An arginine on a strand of the target, a DUF3781 domain-containing protein from Bacillota, meets the CDR2 loop of the starting nanobody through packing, a backbone hydrogen bond and a salt bridge. Nearby, CDR3 reaches a target helix and a lysine-bearing loop. All structures here are computed, and each mutation's effect is inferred from a model's assessment of the interface rather than measured.

Target: MSKQSVILELIRTHICYTPRVFQRINKKLAVNLSEVEIKDLVNHILIQPDEIKRCGKNYYIRSRKARIELTVNAGNYRLITASKYTEVDGF

Starting nanobody: QLQLVESGGGLVQAGGSMRLSCAASGTISLYLMGWHRQAPGKQRELVAKITLWLPEYDDSVKGRFTISRDNTKNTVYLQMNSLKVEDTAVYYCAAEDFLPGSPTYWGQGTQVTVSS

A model of the two together, with the target as the first chain:
Amino acid sequence: MSKQSVILELIRTHICYTPRVFQRINKKLAVNLSEVEIKDLVNHILIQPDEIKRCGKNYYIRSRKARIELTVNAGNYRLITASKYTEVDGF
Amino acid sequence: QLQLVESGGGLVQAGGSMRLSCAASGTISLYLMGWHRQAPGKQRELVAKITLWLPEYDDSVKGRFTISRDNTKNTVYLQMNSLKVEDTAVYYCAAEDFLPGSPTYWGQGTQVTVSS
């Protein structure tokens, strides 16, 4: 099992949410998703993301298909935010 | 499981406008939605797609077509302006999950015919 596969599994199994993160994500993505829909979105991205990298205290997980980047604290697996992924990488 | 039904196609003169609708049988808020078309004797091609927030277009339709979605009505639209004879095709609505290997759900298609 690769190191990235282990990290991904740890994120998937331990990811947690604060009440404020749902409002933050809806604002950042300009959408109006329920808490259940946001959790489903996050879980779907975490099945097979295009990129996982650690920078400082956080993991950054990208889905090119969703055009979304997740930020997850690497120490406690708290979902910090989800951001629009507008940088064109090989249009 | 998700069912898609297109409507709004028909005959239109070149330079005209037409709006296609795609009604989904269920919630589409987490689906990548798109419109494809297939002209006679040609392969099906992507026309436009929209994520939760970002529309993207084939170069041949940029500036003329607009994709939009209304998640409260489980409906996706394609506004087609400045239509050309070359836009004549069967137009298909598509829905795709973000999961790898997930099936694409297709509608049955609606005919758009642009006359000169």
């Amino acid at each position: 099992m690769s190191k990235q596969s282990v990290i991904l599994e740890l994120i998937r199994t331990h990811i947690c949410y604060t009440p404020r993160v749902f409002q933050r994500i809806n604002k950042k993505l300009a959408v109006n998703l329920s808490e259940v829909e946001i959790k489903d979105l996050v879980n779907h991205i975490l099945i097979q993301p295009d990129e996982i990298k650690r920078c400082g205290k956080n993991y950054y997980i990208r889905s090119r298909k969703a055009r979304i980047e997740l930020t997850v604290n690497a120490g406690n697996y708290r979902l910090i935010t989800a951001s629009k992924y507008t940088e064109v990488d090989g249009f | 499981q998700l069912q898609l039904v297109e409507s709004g196609g028909g005959l239109v003169q070149a330079g005209g406008s037409m709006r296609l609708s795609c009604a989904a049988s269920g919630t589409i808020s987490l689906y990548l939605m798109g419109w494809h078309r297939q002209a006679p004797g040609k392969q099906r091609e992507l026309v436009a797609k929209i994520t939760l927030w970002l529309p993207e277009y084939d170069d041949s339709v940029k500036g003329r077509f607009t994709i939009s979605r209304d998640n409260t009505k489980n409906t996706v639209y394609l506004q087609m302006n400045s239509l050309k004879v070359e836009d004549t095709a069967v137009y298909y609505c598509a829905a795709e999950d973000f999961l790898p290997g997930s099936p694409t759900y297709w509608g049955q298609g609606t005919q758009v015919t642009v006359s000169s």

Numbering is sequential along each chain, with no antibody scheme. Each mutation is made in the running best, initially this nanobody.

## p.Trp53Asp

In CDR2, Trp53 rests against target Arg67, Lys84 and Thr86 and hydrogen-bonds to the Arg67 backbone. Does predicted binding go down after p.Trp53Asp?

Yes, it goes down, and the model cannot place the mutant reliably. Aspartate probably lacks the broad surface that tryptophan lays against long arginine and lysine side chains.

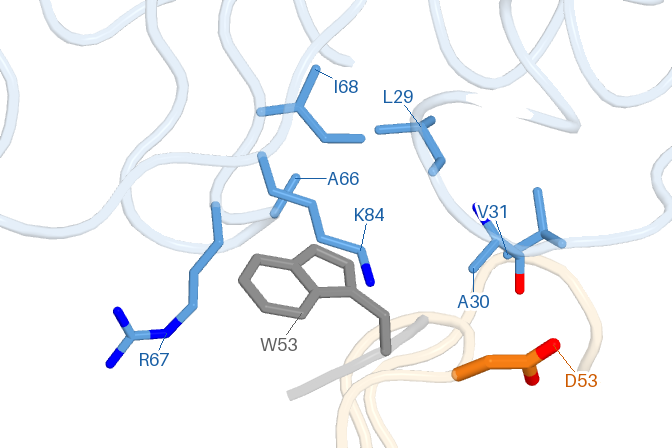
The p.Trp53Asp site, with the old side chain gray, the new one orange and target residues, including Arg67 and Lys84, blue. These views use one predicted model apiece and draw its polar contacts as dashes; some don't hold up in repeat predictions, and the text doesn't count them.

## p.Pro100Leu

Pro100 in CDR3 touches target Gln48. What is the expected effect of p.Pro100Leu?

It is expected to diminish binding. No trustworthy arrangement emerges, perhaps because the loop needs proline's backbone constraint.

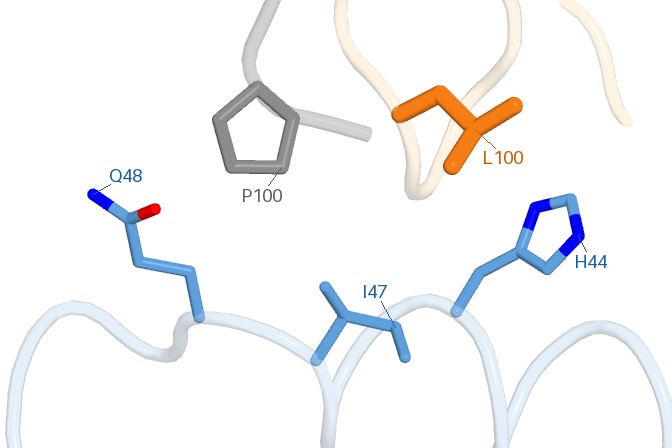
The p.Pro100Leu mutant overlaid on the earlier pose, beside target His44, Ile47 and Gln48.

## p.Phe98Met

Phe98 in CDR3 nestles against target Leu41, Lys65 and Ala66. What does p.Phe98Met mean for target engagement?

No change is predicted. Methionine keeps target Leu41 and Ala66 and trades Lys65 for His44, suggesting that another sizeable hydrophobic group can serve.

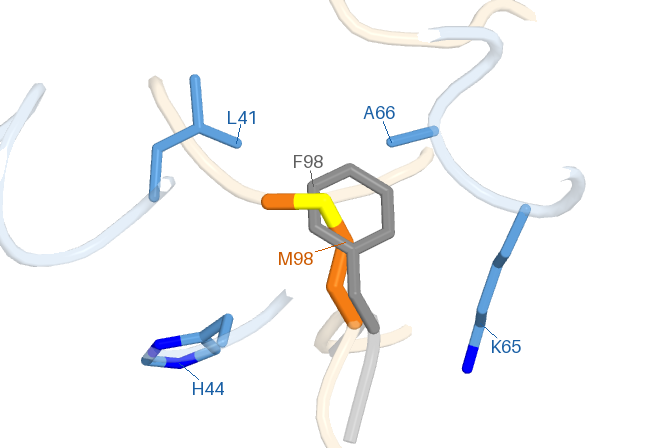
The p.Phe98Met site with target Leu41, His44, Lys65 and Ala66.

## p.Leu99Ser

Leu99 in CDR3 leans on the target helix at His44 and Ile47. Is p.Leu99Ser an upgrade over the running best?

No, it is modelled as a sideways move. Serine hydrogen-bonds to target His44 as binder Asp97 loses that bond, and binder Pro100 picks up target Ile47. These exchanges may cancel.

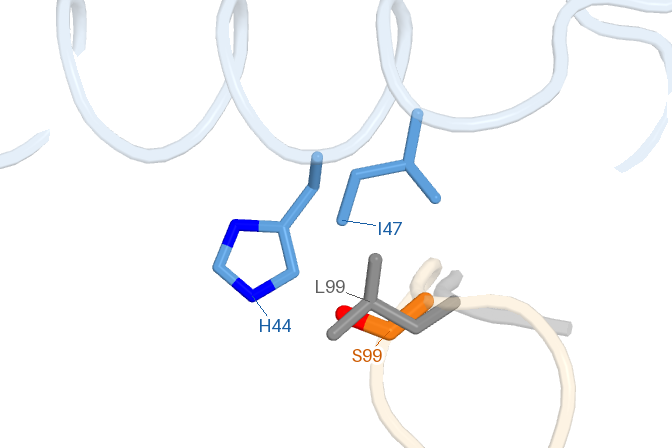
The p.Leu99Ser site with target His44 and Ile47.

## p.Leu54Arg

Leu54 in CDR2 lies against target Arg67. Would p.Leu54Arg help or hurt the interaction?

Neither, in the prediction. The two positive arginines sit close, while binder Leu46, Lys49 and Glu56 gain contact with target Phe91, possibly offsetting the repulsion.

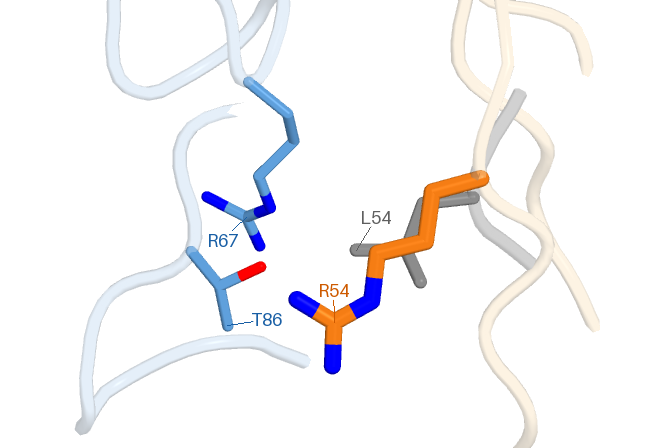
The p.Leu54Arg site with target Arg67 and Thr86.

## p.Ser29Asn

Ser29 in CDR1 hydrogen-bonds to target Glu37. Does predicted binding fall after p.Ser29Asn?

No, it stays level. Asparagine keeps the bond and rests against target Leu33 and Glu37, while binder Leu30 loses target Asp40, apparently an even trade.

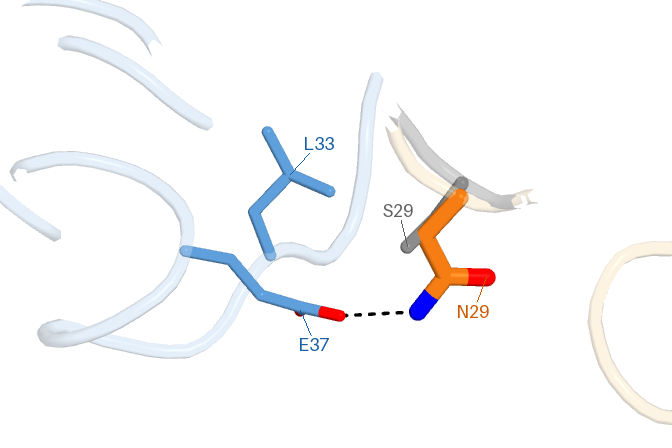
The p.Ser29Asn site with target Leu33 and Glu37.

## p.Phe98Asn

What should we expect from p.Phe98Asn, which replaces the CDR3 ring touching target Leu41, Lys65 and Ala66?

Binding is expected to weaken, and the mutant's placement is uncertain. A small polar amide is probably a poor partner for hydrophobic Leu41 and Ala66.

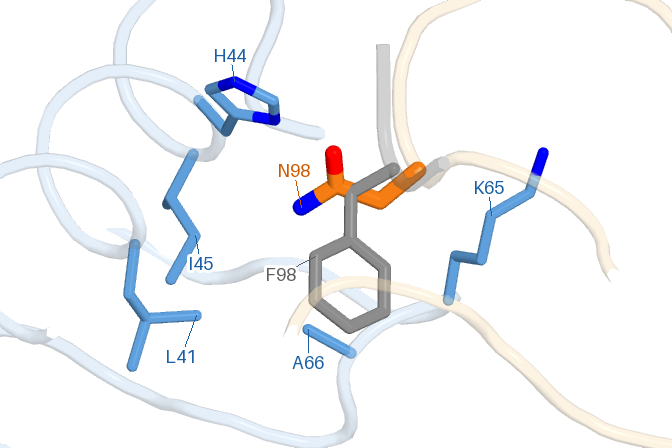
The p.Phe98Asn site with target Leu41, His44, Ile45, Lys65 and Ala66.

## p.Leu52Lys

Leu52 in CDR2 meets Leu41 on the target helix. What follows for engagement from p.Leu52Lys?

Far weaker engagement is predicted, with no dependable model of the complex. Burying a charge against leucine is a likely cause, since nothing there would replace the water that lysine sheds.

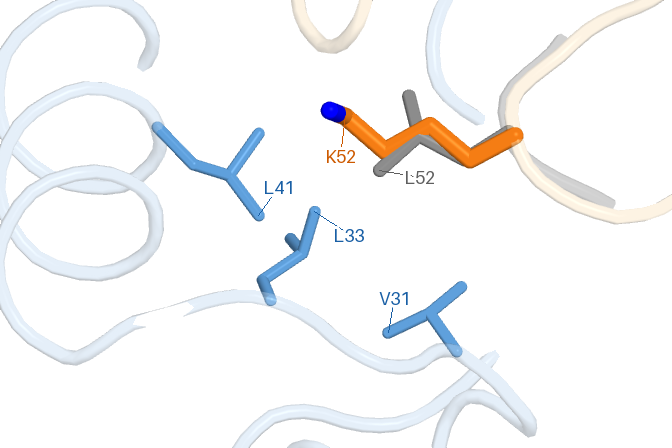
The p.Leu52Lys site with target Val31, Leu33 and Leu41.

## p.Leu99Gly

Is p.Leu99Gly, which removes the CDR3 side chain touching target His44 and Ile47, an upgrade?

No, predicted binding is about the same. Glycine only grazes target His44 and Lys65, and binder Asp97 loses its His44 hydrogen bond. Binder Pro100 reaches target Ile47, which may compensate.

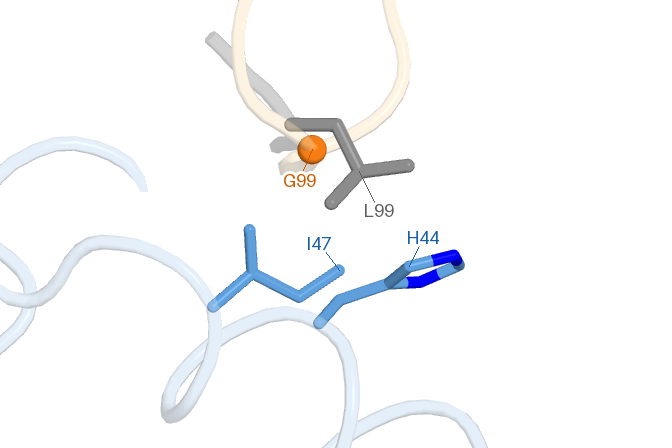
The p.Leu99Gly site with target His44 and Ile47.

## p.Leu99Ile

Would p.Leu99Ile, reshaping the same side chain beside target His44 and Ile47, help or hurt?

Neither, really, according to the model. Isoleucine keeps both contacts, so the position of the branch seems unimportant.

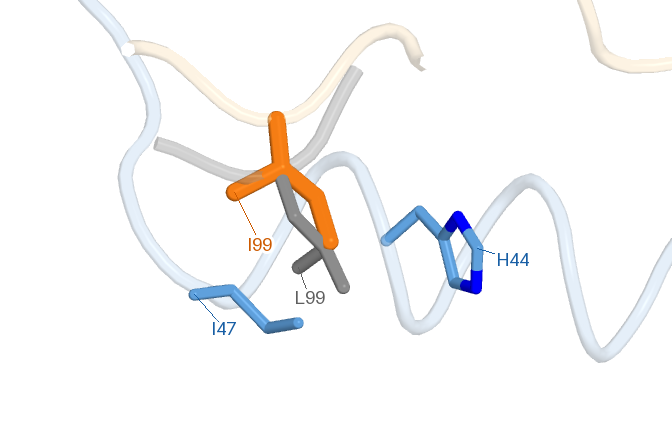
The p.Leu99Ile site with target His44 and Ile47.

## p.Leu99Tyr

With p.Leu99Tyr, an aromatic ring replaces the leucine against target His44 and Ile47. Does computed binding drop?

No, it holds steady. Tyrosine touches target Ile47, and its backbone hydrogen-bonds to target Lys65. Binder Asp97 gains packing against His44 while binder Glu96 loses packing against Lys65, plausibly balancing out.

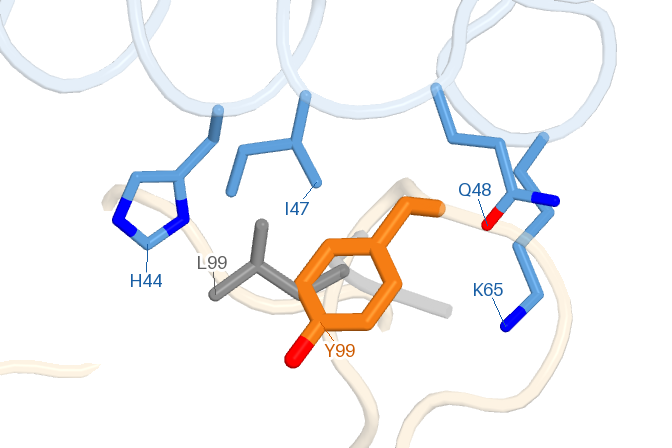
The p.Leu99Tyr site with target His44, Ile47, Gln48 and Lys65.

## p.Pro100Thr

What is the expected effect of p.Pro100Thr, replacing the CDR3 proline that meets target Gln48?

Binding is expected to diminish, and the model finds no convincing fit. Polar threonine fares like hydrophobic leucine, which suggests that proline's shape is what matters.

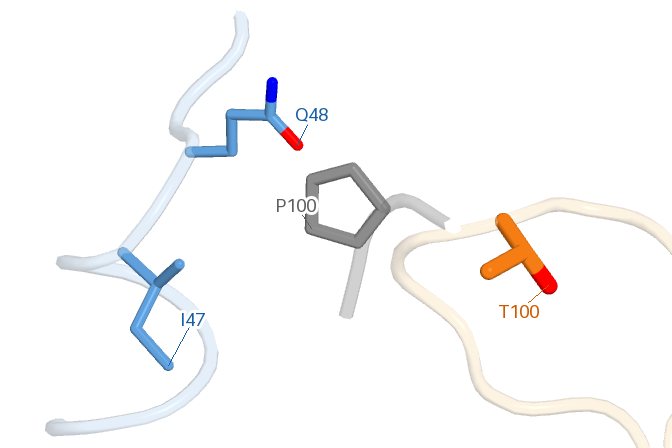
The p.Pro100Thr site with target Ile47 and Gln48.

## p.Leu54Tyr

How does engagement respond to p.Leu54Tyr, which enlarges the CDR2 side chain lying on target Arg67?

It is predicted to stay unchanged. Tyrosine retains Arg67 and adds target Thr86, but extra surface here seems to contribute little.

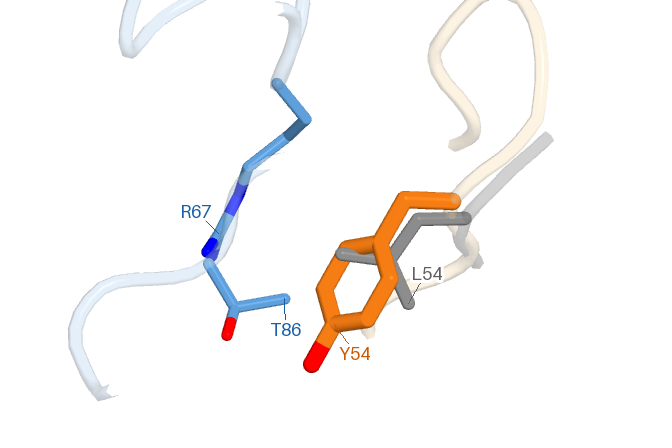
The p.Leu54Tyr site with target Arg67 and Thr86.

## p.Phe98Glu

Is p.Phe98Glu an upgrade, with an acid replacing the CDR3 ring against target Leu41, Lys65 and Ala66?

No, it is a predicted downgrade, with no reliable docking. Despite the nearby lysine, this spot seems to prefer hydrophobic groups, consistent with the methionine and asparagine mutants.

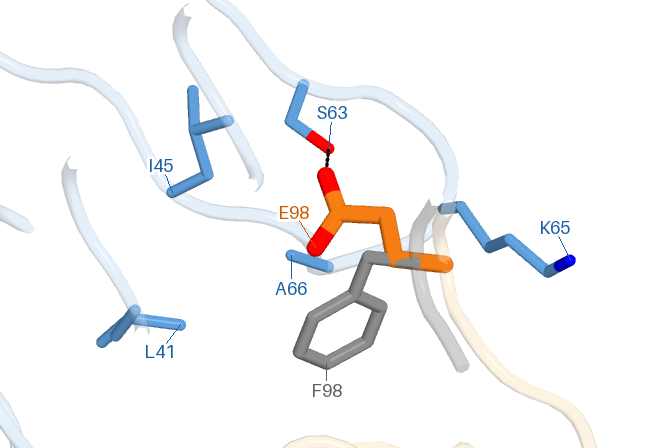
The p.Phe98Glu site with target Leu41, Ile45, Ser63, Lys65 and Ala66.

## p.Leu99Gln

Would p.Leu99Gln, putting an amide where CDR3's leucine touches target His44 and Ile47, help or hurt?

It is predicted to help, and this mutant becomes the running best. Glutamine lies against His44 and hydrogen-bonds to that residue's backbone, while its own backbone bonds to target Lys65. Binder Leu30 trades target Asp40 for His44. Serine and tyrosine each offer a hydrogen bond without benefit, so glutamine's combination of reach, packing and bonding may be the difference.

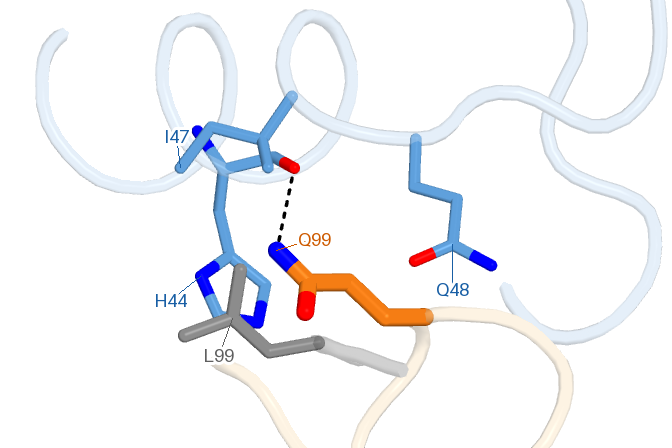
The p.Leu99Gln site with target His44, Ile47 and Gln48.

## p.Pro55Ala

Pro55 in CDR2 has no lasting contact with the target. Does predicted binding go down when p.Pro55Ala joins p.Leu99Gln?

No, it goes up instead, and the mutation is kept. Alanine makes no consistent contact either, but binder Gln99 gains target Ile47 and Gln48, and binder Pro100 gains target Pro49. Local contacts do not explain the result, though a more flexible CDR2 might let the nanobody settle differently.

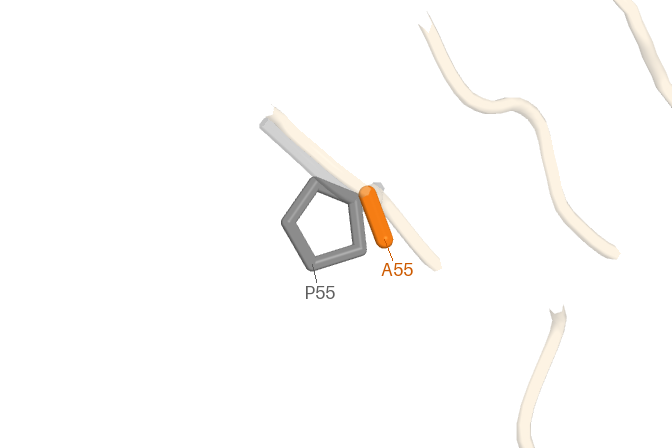
The p.Pro55Ala site, with no target residue close enough to draw.

## What does this target want from a binder?

The best design overall carries p.Leu99Gln and p.Pro55Ala. It is predicted to bind far better than the start, with moderate confidence in its interface.

Final nanobody: QLQLVESGGGLVQAGGSMRLSCAASGTISLYLMGWHRQAPGKQRELVAKITLWLAEYDDSVKGRFTISRDNTKNTVYLQMNSLKVEDTAVYYCAAEDFQPGSPTYWGQGTQVTVSS

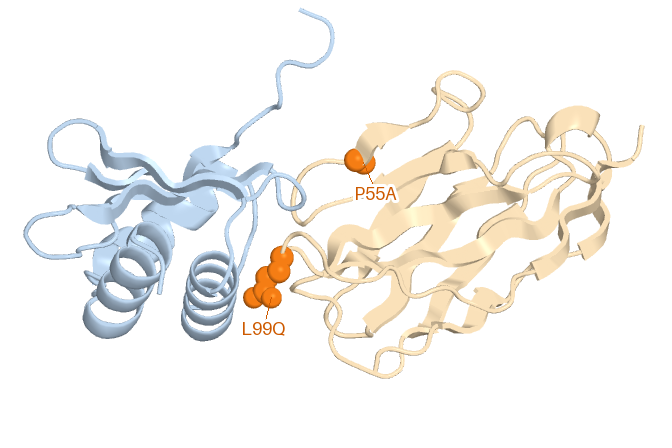
The final complex, with the target pale blue, the binder pale orange and the side chains from p.Leu99Gln and p.Pro55Ala as orange spheres.

The predictions favor hydrophobic cover for target Leu41, supplied by binder Leu52 and by phenylalanine or methionine at 98, along with the broad ring of binder Trp53 against target Arg67 and Lys84. In CDR3, they favor glutamine at 99 beside target His44 and proline at 100 beside target Gln48. In CDR2, alanine is preferred over proline at 55. Binder Glu56 and Glu96 form salt bridges with target Arg67 and Lys65 respectively, and binder Asp97 hydrogen-bonds to target His44, though no mutant tests these.

Binder positions 29 and 54 tolerate the substitutions tried. The predictions disfavor lysine at 52 most strongly, and also aspartate at 53, asparagine or glutamate at 98, and leucine or threonine at 100.